A nanobody against the N-terminal domain of an ATP synthase delta/epsilon subunit

The target is the ATP synthase F1 complex delta/epsilon subunit N-terminal domain-containing protein from the Parcubacteria group.

Target sequence: MLRLIVAQVDKTLFEGEITQVTCPGEMGDLTVLSHHAPLVTPLRAGELKIVDHEGVETYIKVTGGILEVGSNTATILL

Starting nanobody, numbered sequentially along the chain: QVQLVESGGGSVQPGESLRLSCQASGRIVDFDAMAWYRQAPGKQRELVARITSGGSIKYGDSAWGRFTISRDNTRNTVYLQMTSLNVEDTAVYYCNGEEYIPGPNPATIYYWGRGTQVTVSS

The predicted pose of the binder on its target:
């Protein structure tokens, strides 16, 4: 499982355990799963696709942000 | 988290009516809009009706004149009254909610339900 937080400065938009998140990276979409290697990358305008452990999808249209991947964690700051 | 749960689907004969409802649960969300979409086998999901928190309504082409959308903002519930149903209305009907997050980097969160089956057959 992957712990995902999507937040603005003063508001959490999503927080929970997920199986994957697909993000609009500068070089194209990238998908983060559990055990993904650490990285930090800027995000372009586009859409986050979040899939939880039951297969439920949440979509967040964003204008940009930063993705930070750690040990079984991912944080997206908008 | 927010969950949207549809109800009221079922099997009916042509000419009959159905009322779908969709209830939001979990975190309290002030949806900027709620909507009904449908997807028939082999077709793309299409808008049926959308209603904003201010009461503005848009109907898809297939729904015009036969379907009425309404919402209860106090219960985060949206309804679809369907009348004069025909076989081409057979589809899975999905509830949708939109939450706009303002700020210097605005975002929109789209919430989807799992759908409720509507079948129209003689």
């Amino acid at each position: 499982m992957l712990r995902l937080i999507v937040a603005q400065v003063d508001k959490t938009l999503f927080e929970g355990e997920i199986t994957q998140v697909t993000c609009p990276g500068e070089m194209g979409d990238l998908t983060v799963l559990s055990h993904h290697a650490p990285l930090v990358t800027p995000l372009r305008a586009g859409e986050l696709k979040i899939v939880d452990h039951e297969g439920v999808e949440t979509y967040i249209k964003v204008t940009g942000g930063i993705l930070e991947v750690g040990s079984n964690t991912a944080t997206i700051l908008l | 988290q927010v969950q949207l749960v549809e109800s009221g689907g079922g099997s009916v004969q042509p000419g009959e009516s159905l009322r779908l409802s969709c209830q939001a649960s979990g975190r309290i969300v002030d949806f900027d809009a709620m909507a009904w979409y449908r997807q028939a086998p082999g077709k793309q999901r299409e808008l049926v009706a959308r209603i904003t928190s201010g009461g503005s309504i848009k109907y898809g082409d297939s729904a015009w004149g036969r379907f009425t959308i309404s919402r209860d903002n106090t219960r985060n519930t949206v309804y679809l009254q369907m009348t004069s149903l025909n076989v081409e209305d057979t589809a899975v009907y999905y509830c949708n909610g939109e939450e706009y997050i303002p700020g210097p980097n605005p975002a929109t969160i789209y919430y989807w339900g799992r759908g409720t089956q509507v079948t129209v057959s003689s």

All structures and effects on binding described here come from computational prediction, and none is measured.

Step 1. The mutation T108Y, in the binder's CDR3 loop, is predicted to weaken binding. In the starting design, T108 makes a backbone-to-backbone hydrogen bond with K61 on a target strand. Tyrosine could in principle make the same bond, but the variant cannot be placed reliably on the target, so the cause is unclear. The starting design remains the incumbent, the best so far.

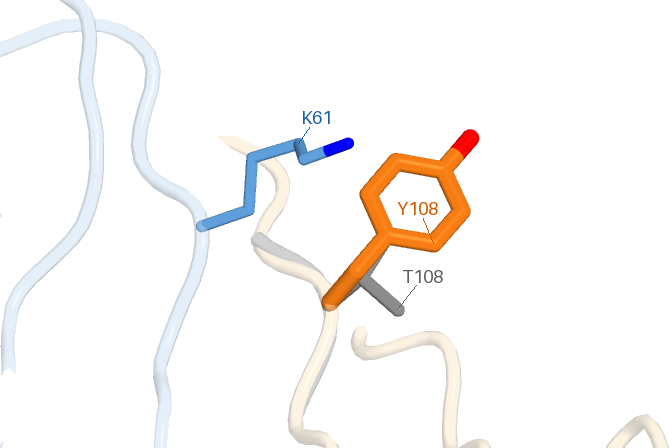
T108Y beside target K61, with the old side chain in gray, the new one in orange and the target in blue. Only one of the repeated predictions is pictured each time, with dashes for its possible hydrogen bonds; the description keeps to bonds found in a majority of the models.

Step 2. A107V, one position earlier in CDR3, is predicted to strengthen binding greatly. Alanine only grazes target L13, I60, K61, V62 and L78, whereas valine rests against L13 and probably fills this mostly nonpolar patch better. Binder Y111 now meets target T58, W112 pairs its backbone with target E57, and R114 lies against target E54, although N105, P106 and I109 lose some packing. The variant becomes the incumbent.

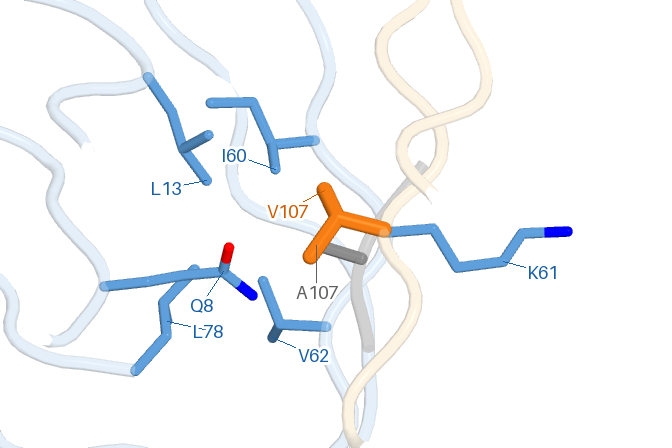
A107V among target Q8, L13, I60, K61, V62 and L78.

Step 3. With T108P, binding is predicted to weaken sharply. No dependable complex emerges, but chemistry suggests a reason. Proline has no amide hydrogen and restricts the backbone, either of which could disrupt the pairing with target K61. The incumbent keeps T108.

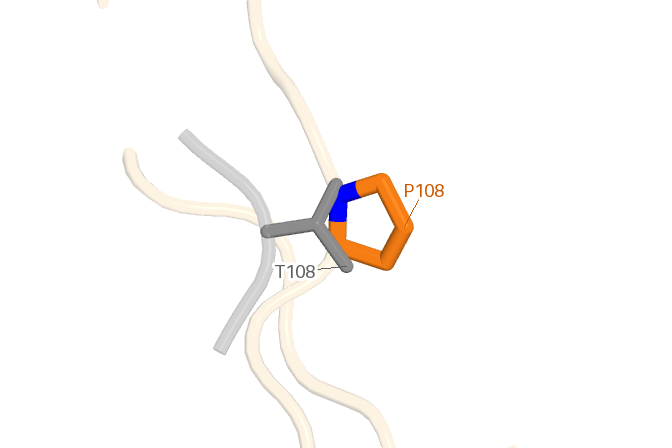
T108P, with the variant superimposed on the earlier design's pose.

Step 4. R27M, in CDR1, is predicted to weaken binding. Arginine only brushes target L13, and methionine makes no lasting contact. A new hydrogen bond from binder R114 to the backbone of target E54 apparently does not compensate, and the mutation is dropped.

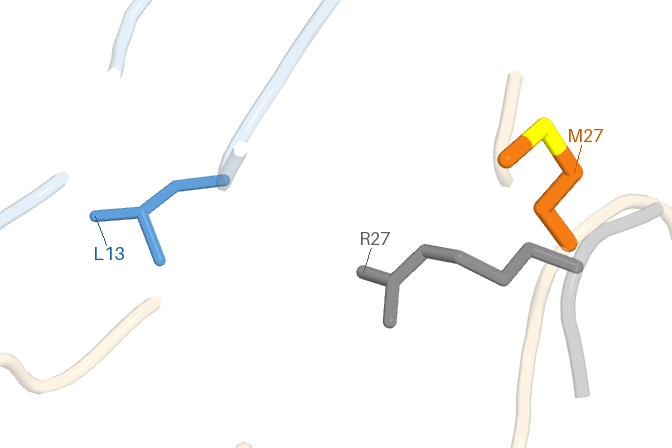
R27M near target L13.

Step 5. Phenylalanine at the same position, R27F, is also predicted to weaken binding. The ring does not settle on target L13 or any other target residue, so its nonpolar surface seems to go unused. R27 stays.

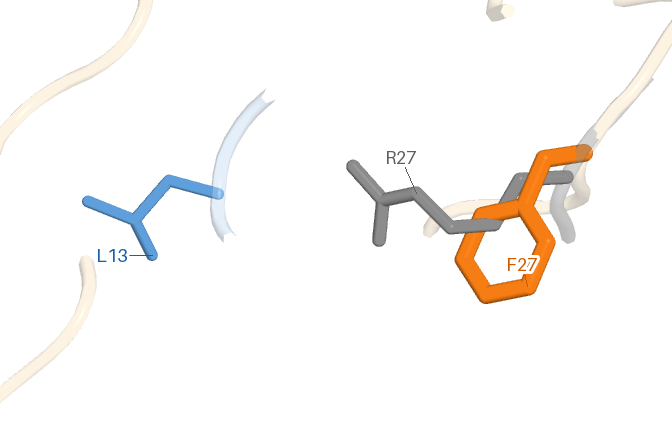
R27F near target L13.

Step 6. Together, the CDR3 mutations Y110L and Y111N are predicted to weaken binding severely. In the incumbent, Y110 pairs its backbone with target Y59 and lies against that residue, while Y111 rests on target T58. The variant has no reliable binding arrangement. Loss of aromatic surface along the strand is a plausible cause, though neither mutation can be blamed separately, and both are discarded.

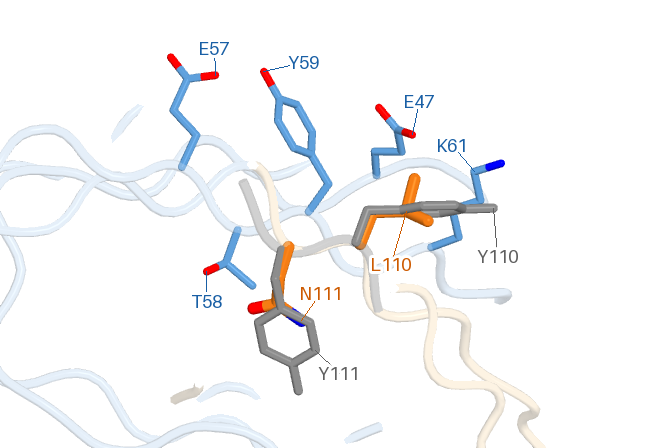
Y110L and Y111N with target E47, E57, T58, Y59 and K61.

Step 7. S56T in CDR2, combined with Y110F in CDR3, leaves predicted binding about the same. Binder position 56 has no persistent target contact in either form. F110 preserves both the backbone bond and the packing with target Y59, which suggests that the tyrosine hydroxyl contributes little. The incumbent is unchanged.

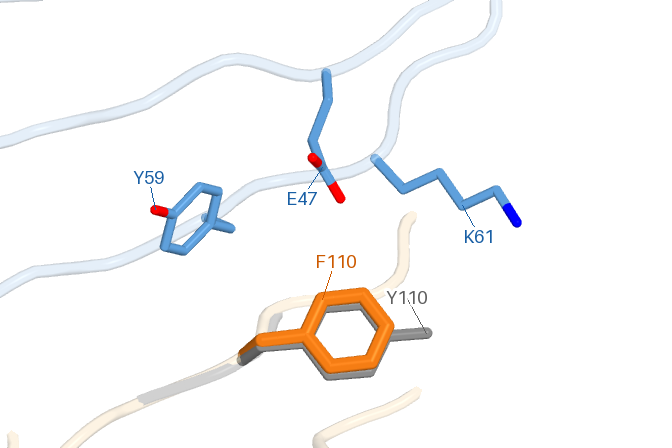
Y110F beside target E47, Y59 and K61.

Step 8. R27Y is predicted to weaken binding and is not kept. Tyrosine gives up the light touch on target L13, and binder I101 loses its packing against target K11. Three uncharged replacements have now fared worse than arginine. Its charge may matter, but its marginal contact does not explain the preference.

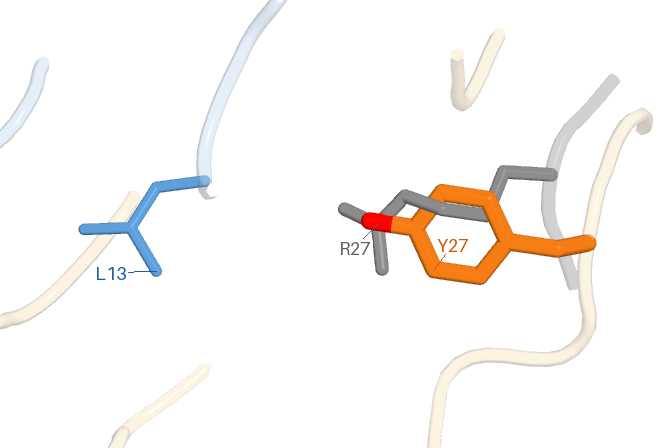
R27Y near target L13.

Step 9. In CDR3, I101T is predicted to weaken binding. Isoleucine lies against target K11 and L13, and threonine still reaches both. The difference probably lies in the quality of the contact, since a smaller, more polar side chain is a poorer partner for leucine and the hydrocarbon stem of lysine. I101 is retained.

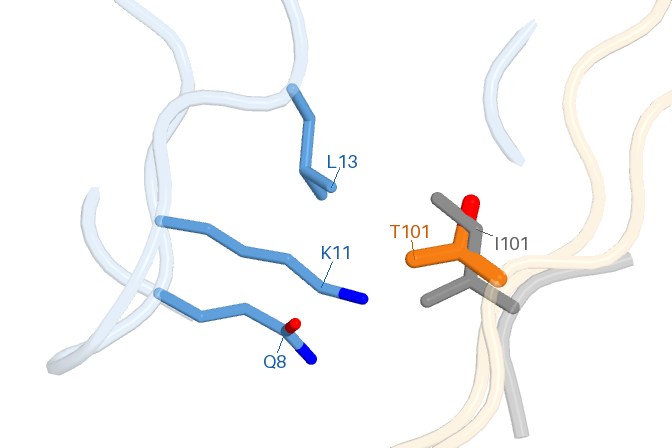
I101T with target Q8, K11 and L13.

Step 10. An acidic replacement, I101D, is likewise predicted to weaken binding. Aspartate forms a salt bridge with target K11 and still meets L13, while binder V107 gains contact with target I60. The ion pair may not repay the cost of stripping water from a carboxylate beside a leucine. The incumbent stands.

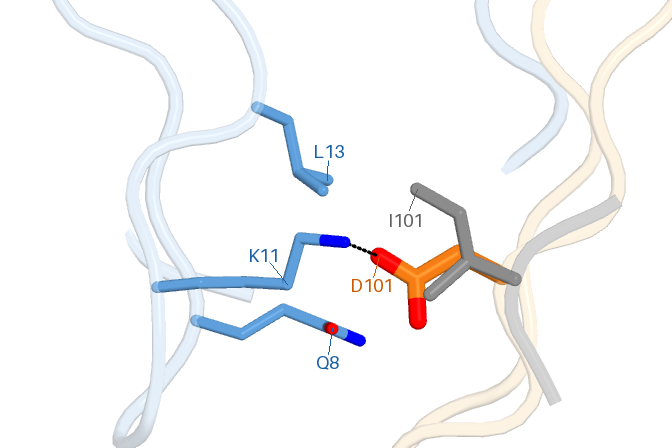
I101D with target Q8, K11 and L13.

Step 11. For I101A, the predicted weakening is large. Alanine scarcely reaches target K11 and L13. Binder V107 also trades target L13 for I60 and V62, and binder N105 gains contact with target L78. L13 thus loses close contact with two partners, which may account for the size of the penalty. The mutation is set aside.

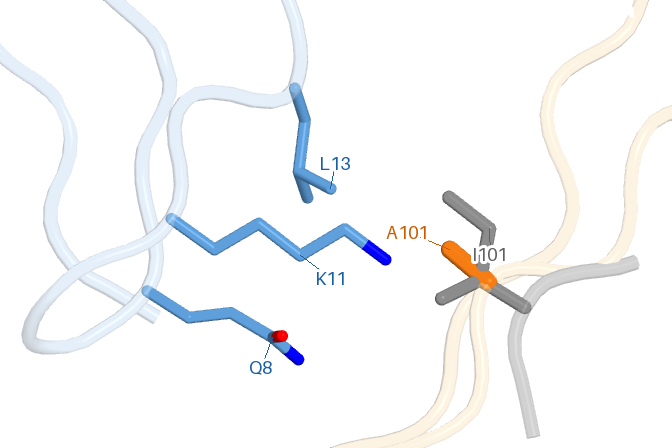
I101A with target Q8, K11 and L13.

Step 12. The pair V107G and Y110N is predicted to weaken binding greatly and is not carried forward. It removes the valine that meets target L13 and the ring that lies on target Y59, and the modelled placement becomes uncertain. Lost packing and the flexibility of glycine could both contribute, but their shares cannot be separated.

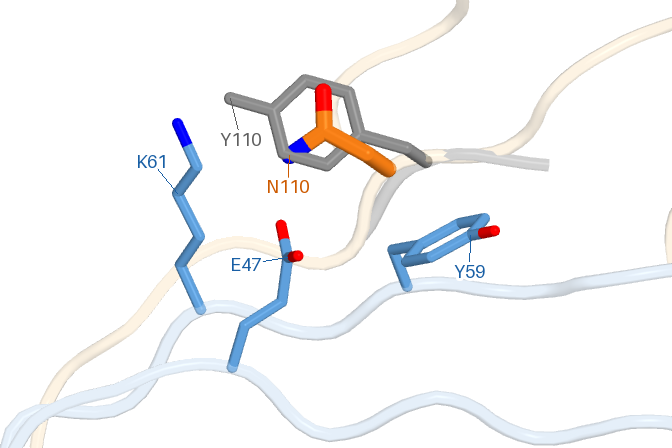
Y110N beside target E47, Y59 and K61.

Step 13. I101S is predicted to weaken binding. Serine replaces the packing of isoleucine with hydrogen bonds to target Q8 and K11. Binder V107 again leaves target L13 for I60 and V62, but this time binder I109 takes up contact with L13. These compensations may explain why serine costs less than alanine. Isoleucine stays, apparently because polar bonds here do not make up for nonpolar bulk.

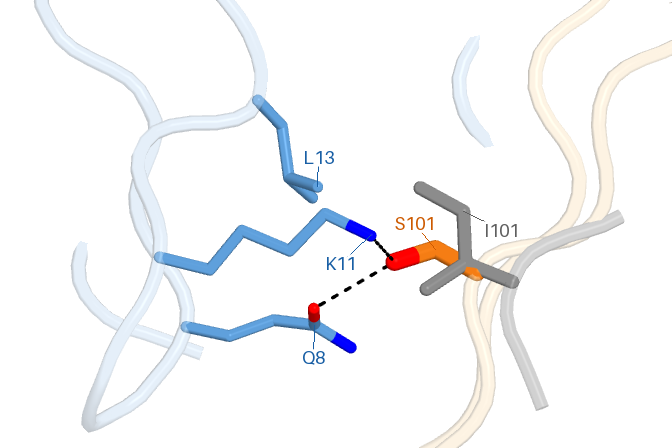
I101S with target Q8, K11 and L13.

Step 14. N105K, in CDR3, is predicted to strengthen binding. The hydrogen bond to target Q8 uses the binder's backbone and survives the mutation, while binder R114 loses its packing against target E54. No new contact explains the gain, although added positive charge might suit a target rich in acidic residues. K105 joins V107 in the incumbent.

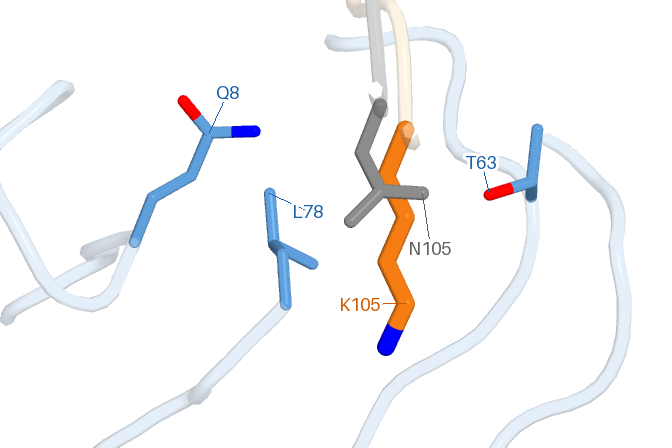
N105K with target Q8, T63 and L78.

Step 15. Introduced together, T108Y and Y110R are predicted to strengthen binding. Both positions keep their backbone bonds, to target K61 and Y59 respectively. Arginine still lies along Y59 and adds a salt bridge with target E47. Elsewhere, binder P106 regains contact with target T63, and binder R27 comes near the like charge of target K11. The salt bridge is an attractive explanation, given that T108Y alone fared worse in the starting design, but Y110R is not tested by itself. Both mutations enter the incumbent.

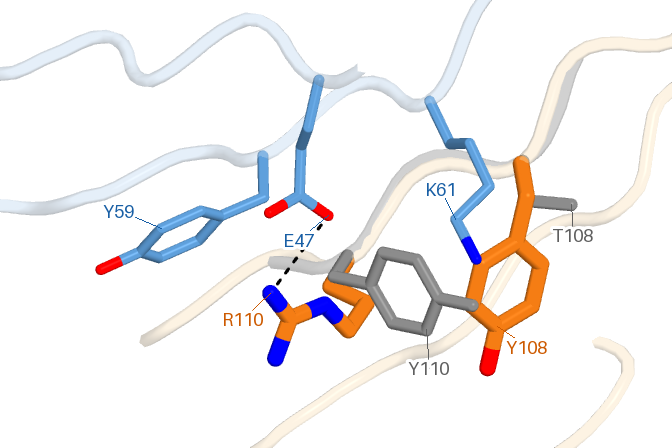
T108Y and Y110R beside target E47, Y59 and K61.

Step 16. The double reversion K105N and R110Y is predicted to weaken binding. The backbone bonds to target Q8 and Y59 persist, but the salt bridge with target E47 disappears, as does the contact between binder P106 and target T63. This supports the two basic residues as a pair without showing which matters more, and the incumbent keeps both.

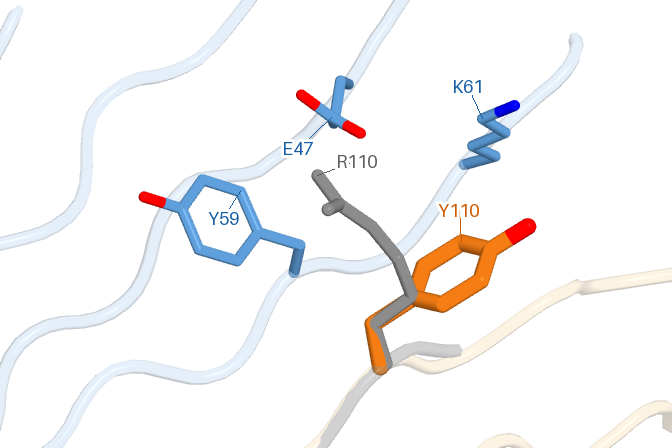
R110Y beside target E47, Y59 and K61.

Step 17. I109F, in CDR3, is predicted to weaken binding sharply. Phenylalanine keeps the contact with target I60 and extends to L13, while binder I101 loses its own contact with L13. Binder R27 no longer sits near target K11, but any relief from repulsion is evidently insufficient. The ring may crowd a patch that branched side chains already fill well. I109 is retained.

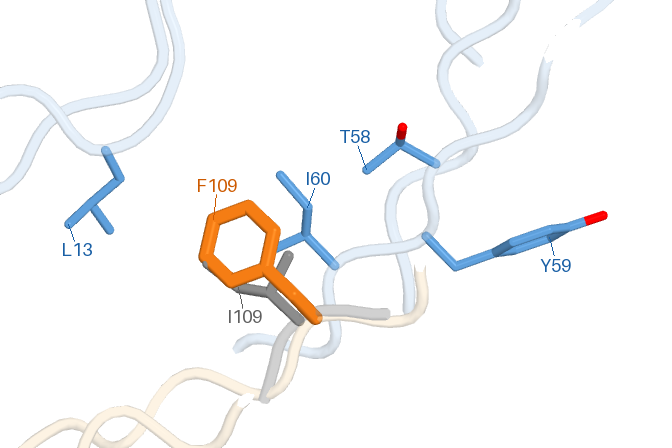
I109F among target L13, T58, Y59 and I60.

The best design is the incumbent from step 15, carrying N105K, A107V, T108Y and Y110R. Its interface is modelled with confidence, and it is predicted to bind far more strongly than the starting nanobody.

Final sequence: QVQLVESGGGSVQPGESLRLSCQASGRIVDFDAMAWYRQAPGKQRELVARITSGGSIKYGDSAWGRFTISRDNTRNTVYLQMTSLNVEDTAVYYCNGEEYIPGPKPVYIRYWGRGTQVTVSS

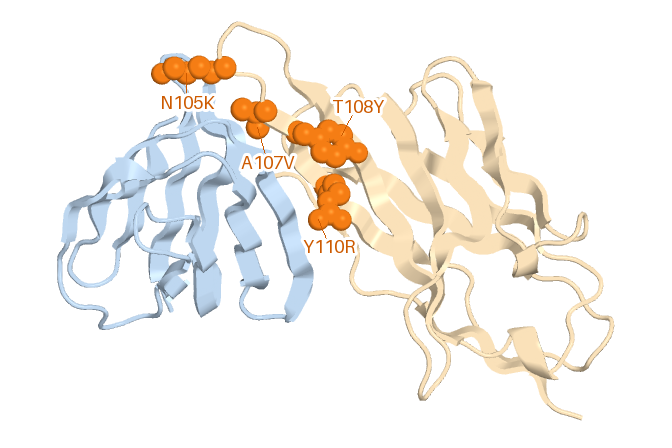
The final complex, with the target in pale blue, the binder in pale orange and the side chains that differ from the start as orange spheres.

The predictions favor a binder that runs alongside the target strand from E57 to K61. The backbones of binder residues 108, 110 and 112 pair with target K61, Y59 and E57, and aromatic Y111 and W112 cover target T58 and Y59. Beside this pairing, target L13 and I60 are best served by branched nonpolar side chains: isoleucine at binder positions 101 and 109, and valine at 107, the largest predicted gain from a single mutation.

Around this core, the predictions favor basic residues. Binder R110 combines packing on target Y59 with a salt bridge to E47, and framework R114 pairs with target E54. Lysine at 105 and arginine at 27 are also preferred, for reasons the contacts leave open. The changes to avoid, on these predictions, are proline at 108, small or polar residues at 101, phenylalanine at 109, methionine or aromatic replacements at 27, and combinations that strip side-chain bulk from 110 together with 107 or 111.